# Side-chain edits in a minibinder against a bacterial SprT family metalloprotease

A loop phenylalanine is the most distinctive residue of the site on this target, a bacterial SprT family zinc-dependent metalloprotease. The starting 66-residue minibinder surrounds it with nonpolar side chains. All structures and binding changes described here are computed by a structure prediction model, and none is measured.

Target: MENTDLQALYTELNATYFEGCLPPCRIAWSRQLTRAAGNIDVRQKTIKLSVPLLVDAFRVYSLFPTEYKVCGVLCDSSSLALREILKHEMIHLWLHVRGLPSGHTMEFRAKARAIGQPRTRHNITLPTPRSGWVYACPVCNNQFTRRRRYGHAVACSRCCKHFNGGQFDERFKLRGRKIIQKT

Starting binder: EDLARLRGWRRLRVPFPLTAEQVAQAQARLRAEGARLVREQDRDGYRYYYYRLPAPRGYYLEFYSR

In silico complex, binder last:
Amino acid sequence: MENTDLQALYTELNATYFEGCLPPCRIAWSRQLTRAAGNIDVRQKTIKLSVPLLVDAFRVYSLFPTEYKVCGVLCDSSSLALREILKHEMIHLWLHVRGLPSGHTMEFRAKARAIGQPRTRHNITLPTPRSGWVYACPVCNNQFTRRRRYGHAVACSRCCKHFNGGQFDERFKLRGRKIIQKT
Amino acid sequence: EDLARLRGWRRLRVPFPLTAEQVAQAQARLRAEGARLVREQDRDGYRYYYYRLPAPRGYYLEFYSR
């Protein structure tokens, strides 16, 4: 989000993932950056973040039943996407200050995996179809969703606790329905 | 606007078919945000929709249904 305190976020991520060792770095939003979600100039110590991709495109995709991945991390908000993009650019700076080649090298990939990024691409991934199941208790109408269907009978834990000592009770067996078309 | 006028623009694509209800919902929300329908096209048993977006600039949106 454009309202985010980017310097506070940089400081937090530096402490969390880089032992606080990265130098001061300017972080700015860019409306002109359209080919990538973020970039860094390691010499100028400036990170730019794309308004078109991190704010505008995310907003458009949110109109559809879709998932959003950034650097291999599932993001259900632009705030999470922002964090992952900034982490990615900070790895380039981390390599640079260590005197190493700052591209997508073996050291880059090792650091990325260490901080929870299984892929090295820093561009926003296209949406994937959402698939899942809505389960509901027929008695209390409590509902929740899952990505995968249960492979066995399950019952509403709330009702089972109230009426059957927390044990499985067929009266409260959850009913599932598929909520999203698969391609 | 004609899809030809969007040459050089980048595509935001929804890569799965929508139901008719999902299309109607998306079109209502797109209209409310100032997006403009540029083209509807039937292709390979699907109906494709192309929208010019007010943001991000330089992108068009593609989605489709049966």

The phenylalanine, target F64, meets binder V14, L18, A26, L61 and F63. Each mutant is made from, and compared with, the best design so far, called the baseline.

## P15→L/F16→Y/L53→M/Y59→E

This mutant is predicted to bind more loosely than the baseline. Before the edits, binder P15 grazes target P127, and binder F16 rests on target P65, T66 and P129. Binder L53 touches target V60, while binder Y59 contacts target L53 and hydrogen-bonds to the backbone of T34. The mutant has no reliable pose, so the loss cannot be traced to any one edit.

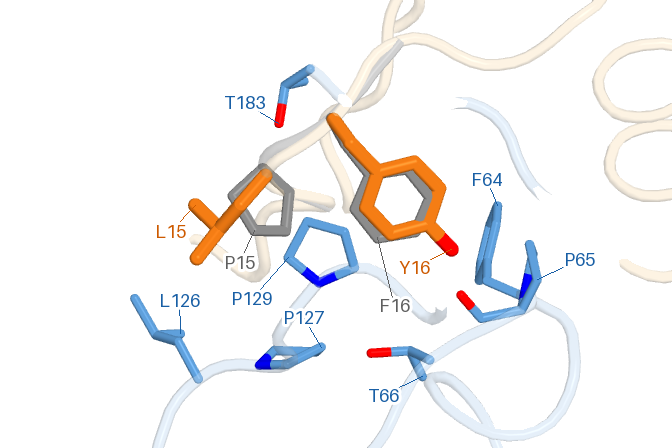
Binder F16→Y and P15→L, overlaid on the baseline pose near target F64, P65, P127 and P129, with old side chains gray, new ones orange and target residues blue. Only one of the repeated predictions is pictured each time, with dashes for its possible hydrogen bonds; the text goes by what most predictions agree on, which may be fewer bonds.

## L53→Q

Set against the baseline, L53→Q is inferior in predicted binding. This binder loop leucine lies against V60 on a target helix, and the glutamine mutant cannot be placed with confidence. A polar amide is probably a poor partner for the valine's methyl groups.

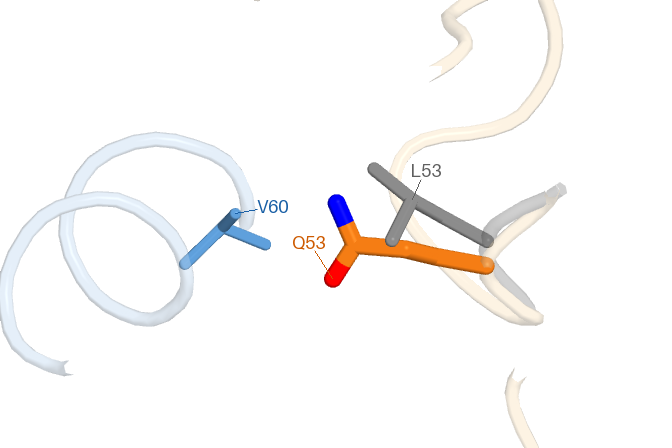
Binder L53→Q, overlaid on the baseline pose beside target V60.

## A55→G

A55→G is expected to weaken the complex. The binder's alanine sits in a loop against target D56, and with glycine the pose is uncertain. Removing the methyl group may both cost that contact and make the loop more flexible.

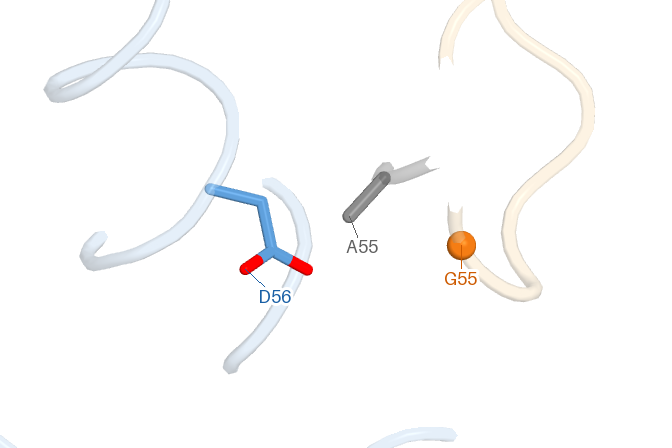
Binder A55→G, overlaid on the baseline pose beside target D56.

## A26→I

The A26→I mutant is modelled as a tighter binder and becomes the baseline. From the binder's second helix, both alanine and isoleucine contact target F64, although the pose shifts with the edit. The larger branched side chain plausibly fills the space beside the ring more completely.

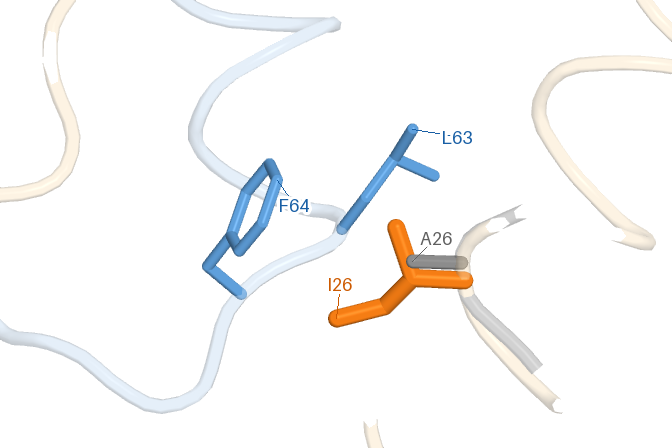
Binder A26→I beside target L63 and F64.

## F16→L/L18→Y/Q22→Y/A55→R

With these edits, predicted affinity rises sharply, and all four are carried forward. The pose shifts again. Binder F16 lies on target P65, T66 and P129, whereas L16 meets P127, P129 and the strand residues Q143 and T145. Binder Y18 keeps the leucine's contacts with target F64 and P65, hydrogen-bonds to their backbone and reaches N141 and Q143.

Binder Q22 only brushes target P65, but Y22 rests on P65 and N141 and hydrogen-bonds to the backbone of target L63. Binder R55, like the alanine, contacts target D56. Elsewhere, the backbone of binder P17 gains a hydrogen bond to target Q143, and binder R66 approaches the like-charged target R177.

Tyrosine's ring and hydroxyl seem suited to a surface that mixes nonpolar side chains with available backbone groups, but no edit is tested alone.

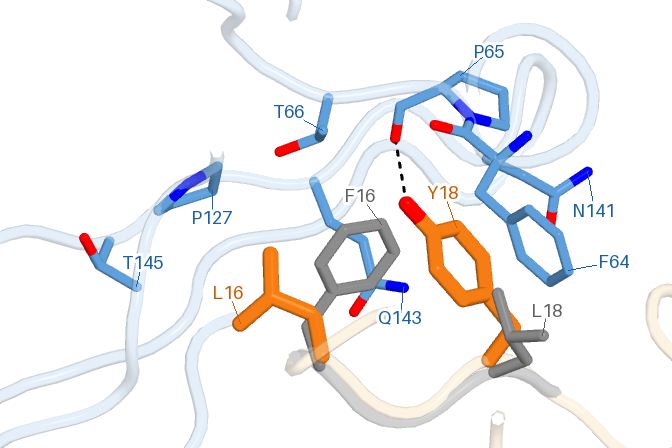
Binder F16→L and L18→Y, with the old binder overlaid on the new pose, near target F64, P65, P127, N141 and Q143.

## V14→F/E33→Q

This mutant is predicted to bind much less strongly. Binder F14, on the first strand, keeps the valine's contacts with target Y61 and F64 and adds L126. On the second helix, the salt bridge from binder E33 to target R59 gives way to glancing contacts by the neutral glutamine. Binder L12, L16 and Y18 also lose contact with target A57, P127 and P65, respectively. The missing charge, crowding by the new ring, or both could be responsible.

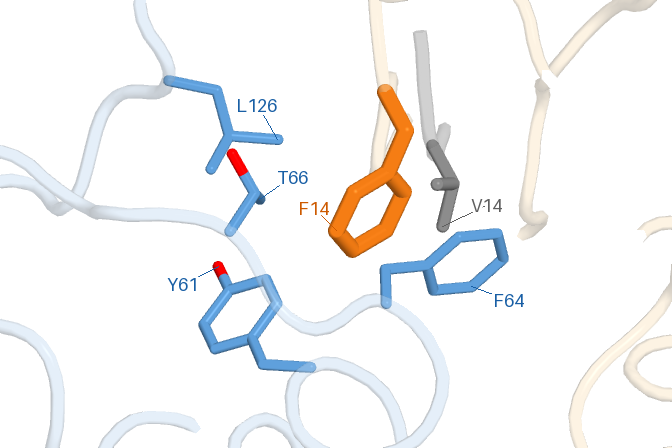
Binder V14→F among target Y61, F64, T66 and L126.

## Y18→L/I26→V

Y18→L/I26→V is predicted to bind far more loosely. Binder L18 still touches target F64 and P65, but lacks the tyrosine's hydrogen bonds and its reach to N141 and Q143. The shorter binder V26 still meets target F64. Binder V14 loses target Y61, and binder L16 loses target P127. The visible changes point toward position 18, though the two edits are not separated.

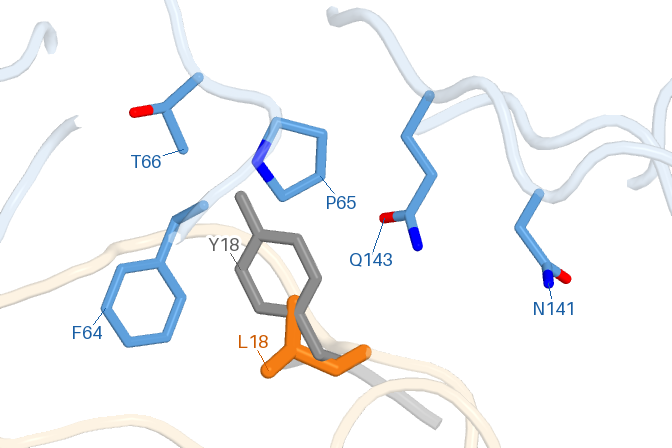
Binder Y18→L near target F64, P65, N141 and Q143.

## R10→W/P15→V/Y18→Q/P56→N

Predicted binding of this mutant is far inferior to that of the baseline. The edits remove binder R10, which hydrogen-bonds to target T34, and binder Y18, with its bonds to the target backbone. They also replace binder P15, against target L126 and T128, and binder P56, against target P52 and D56. No dependable pose emerges. Losing two prolines may loosen the binder's loops, but the causes cannot be disentangled.

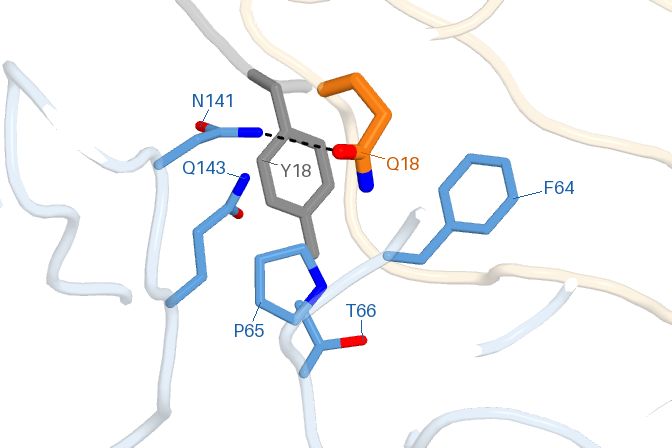
Binder Y18→Q near target F64, P65, N141 and Q143.

## L61→F

L61→F is expected to weaken the complex greatly. The leucine, on the binder's fourth strand, fits against target V60 and F64, and the mutant yields no trustworthy pose. Both side chains are hydrophobic, so the rigid, larger ring is probably a problem of shape.

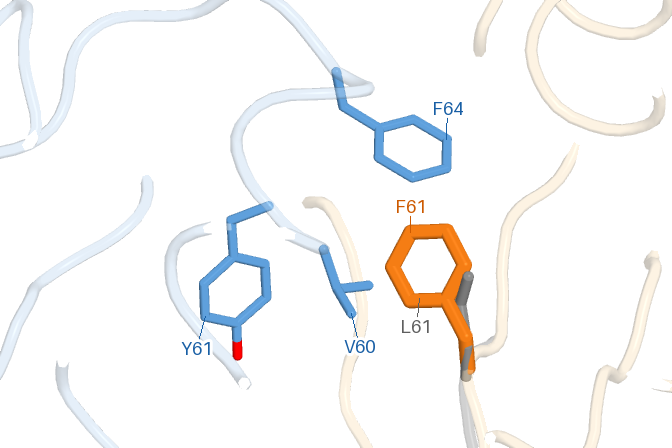
Binder L61→F, overlaid on the baseline pose near target V60, Y61 and F64.

## L12→V

The L12→V mutant is modelled as a much looser binder. From the binder's first strand, the leucine spans A57, V60 and Y61 on the target helix. With valine the pose is unresolved, and the shorter side chain may simply fail to reach across this patch.

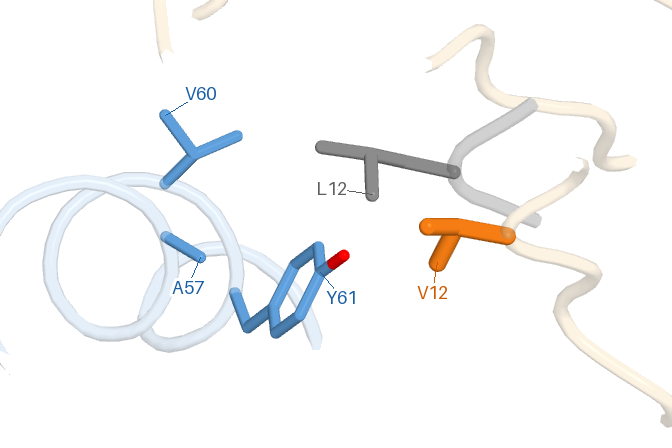
Binder L12→V beside target A57, V60 and Y61.

## R43→K/D44→M/F63→L/Y64→F

With these edits, predicted affinity falls steeply. In the baseline, binder R43 and D44 make no stable target contact, binder F63 lies against target F64, and binder Y64 skims target P129. The mutant has no reliable pose. Loss of the aromatic contact at binder position 63 is one candidate, but the other edits could matter as much.

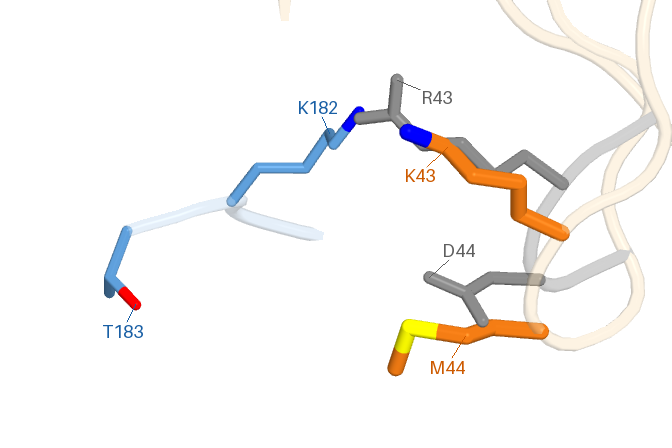
Binder D44→M and R43→K, with target K182 and T183.

## R5→D/Y59→F

This mutant is predicted to bind more strongly, and it becomes the baseline. Position 5, in the binder's first helix, makes no lasting target contact with either charge. Binder Y59 by now only grazes target T34 and L53, whereas F59 settles against that leucine. Binder Y18 loses its hydrogen bond to the backbone of target F64, and binder R66 is no longer close to target R177. Better nonpolar packing or less repulsion could explain the gain, and neither edit can be credited alone.

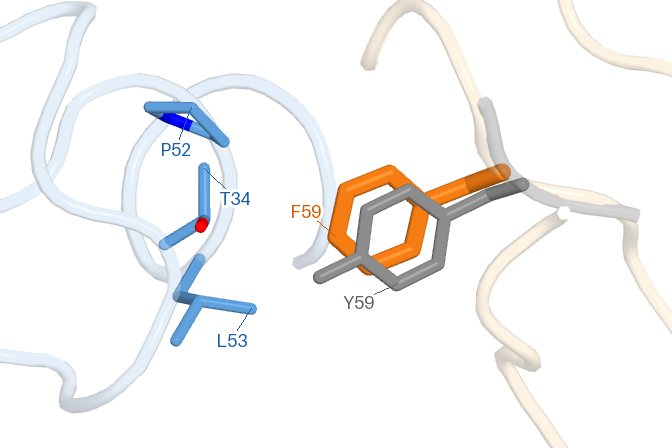
Binder Y59→F near target T34, P52 and L53.

## L30→M

L30→M is predicted to bind about as tightly as the baseline, which is retained. The leucine on the binder's second helix rests on target L63, while methionine makes only slight contact, and binder V14 loses its contact with target L126. This position appears to tolerate another nonpolar side chain of similar size.

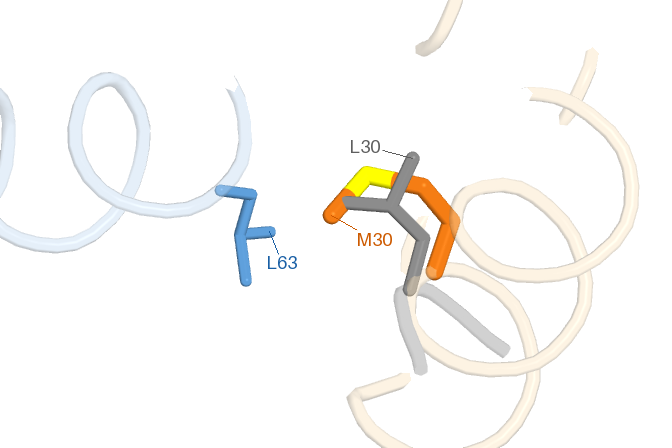
Binder L30→M beside target L63.

## R10→F

Compared with the baseline, R10→F is far inferior in predicted binding. The arginine on the binder's first strand lies against target T34 and hydrogen-bonds to both its side chain and its backbone. Phenylalanine cannot form these bonds and hardly reaches the threonine. Binder L12 also loses target V60, and binder L16 loses target P127, suggesting that the arginine helps seat this whole edge.

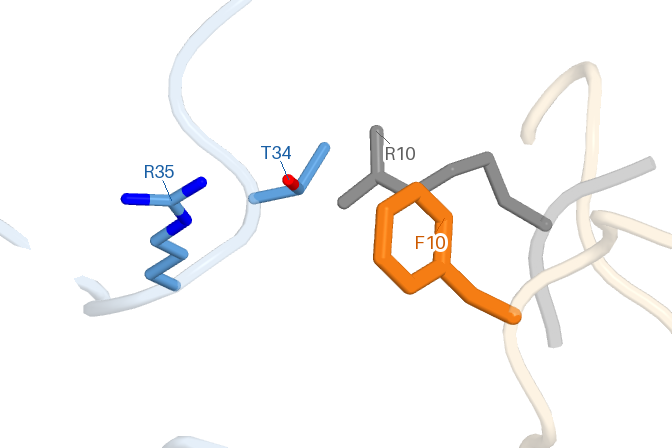
Binder R10→F beside target T34 and R35.

## D44→F

D44→F is expected to weaken the complex markedly. Neither side chain at this binder loop position holds a contact with the target. Binder P56 gains target A57, while binder L16 loses target P127 and binder I26 loses target L63. These small changes do not explain so large a loss, and an indirect effect on the binder's loop is possible.

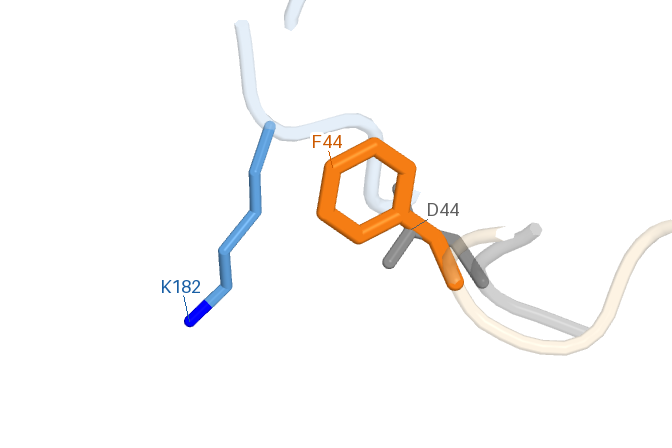
Binder D44→F, with target K182.

## Final design and preferences of the site

The best design is the R5→D/Y59→F mutant, which also carries A26→I and F16→L/L18→Y/Q22→Y/A55→R. Its interface is confidently modelled, and it is predicted to bind far better than the starting binder.

Final binder: EDLADLRGWRRLRVPLPYTAEYVAQIQARLRAEGARLVREQDRDGYRYYYYRLPRPRGFYLEFYSR

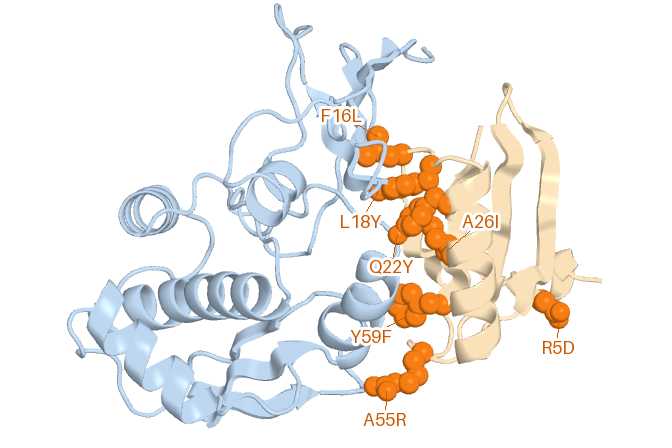
The final complex, with the target pale blue, the binder pale orange and side chains that differ from the start shown as orange spheres.

The predictions favor a closely fitted nonpolar core over target V60, Y61, L63 and F64, supplied by binder L12, V14, I26, L30, L53, L61 and F63. Isoleucine is preferred to alanine at position 26, and leucine to the alternatives tried at 12, 53 and 61, while 30 accepts methionine. Binder F59 adds packing on target L53.

Around this core, the predictions favor hydrogen bonding, most clearly from binder R10 to target T34. The best design also bonds binder Y18 and Y22 to the backbone of target P65 and L63, extends binder L16 and P17 to target Q143, and pairs binder E33 and R55 with target R59 and D56. Support for these features comes only from combined edits.

The binder edits to avoid, as modelled, are shortening L12, enlarging L61, making L53 polar, placing glycine at 55, and putting phenylalanine at 10 or 44, even though the last makes no direct contact with the target.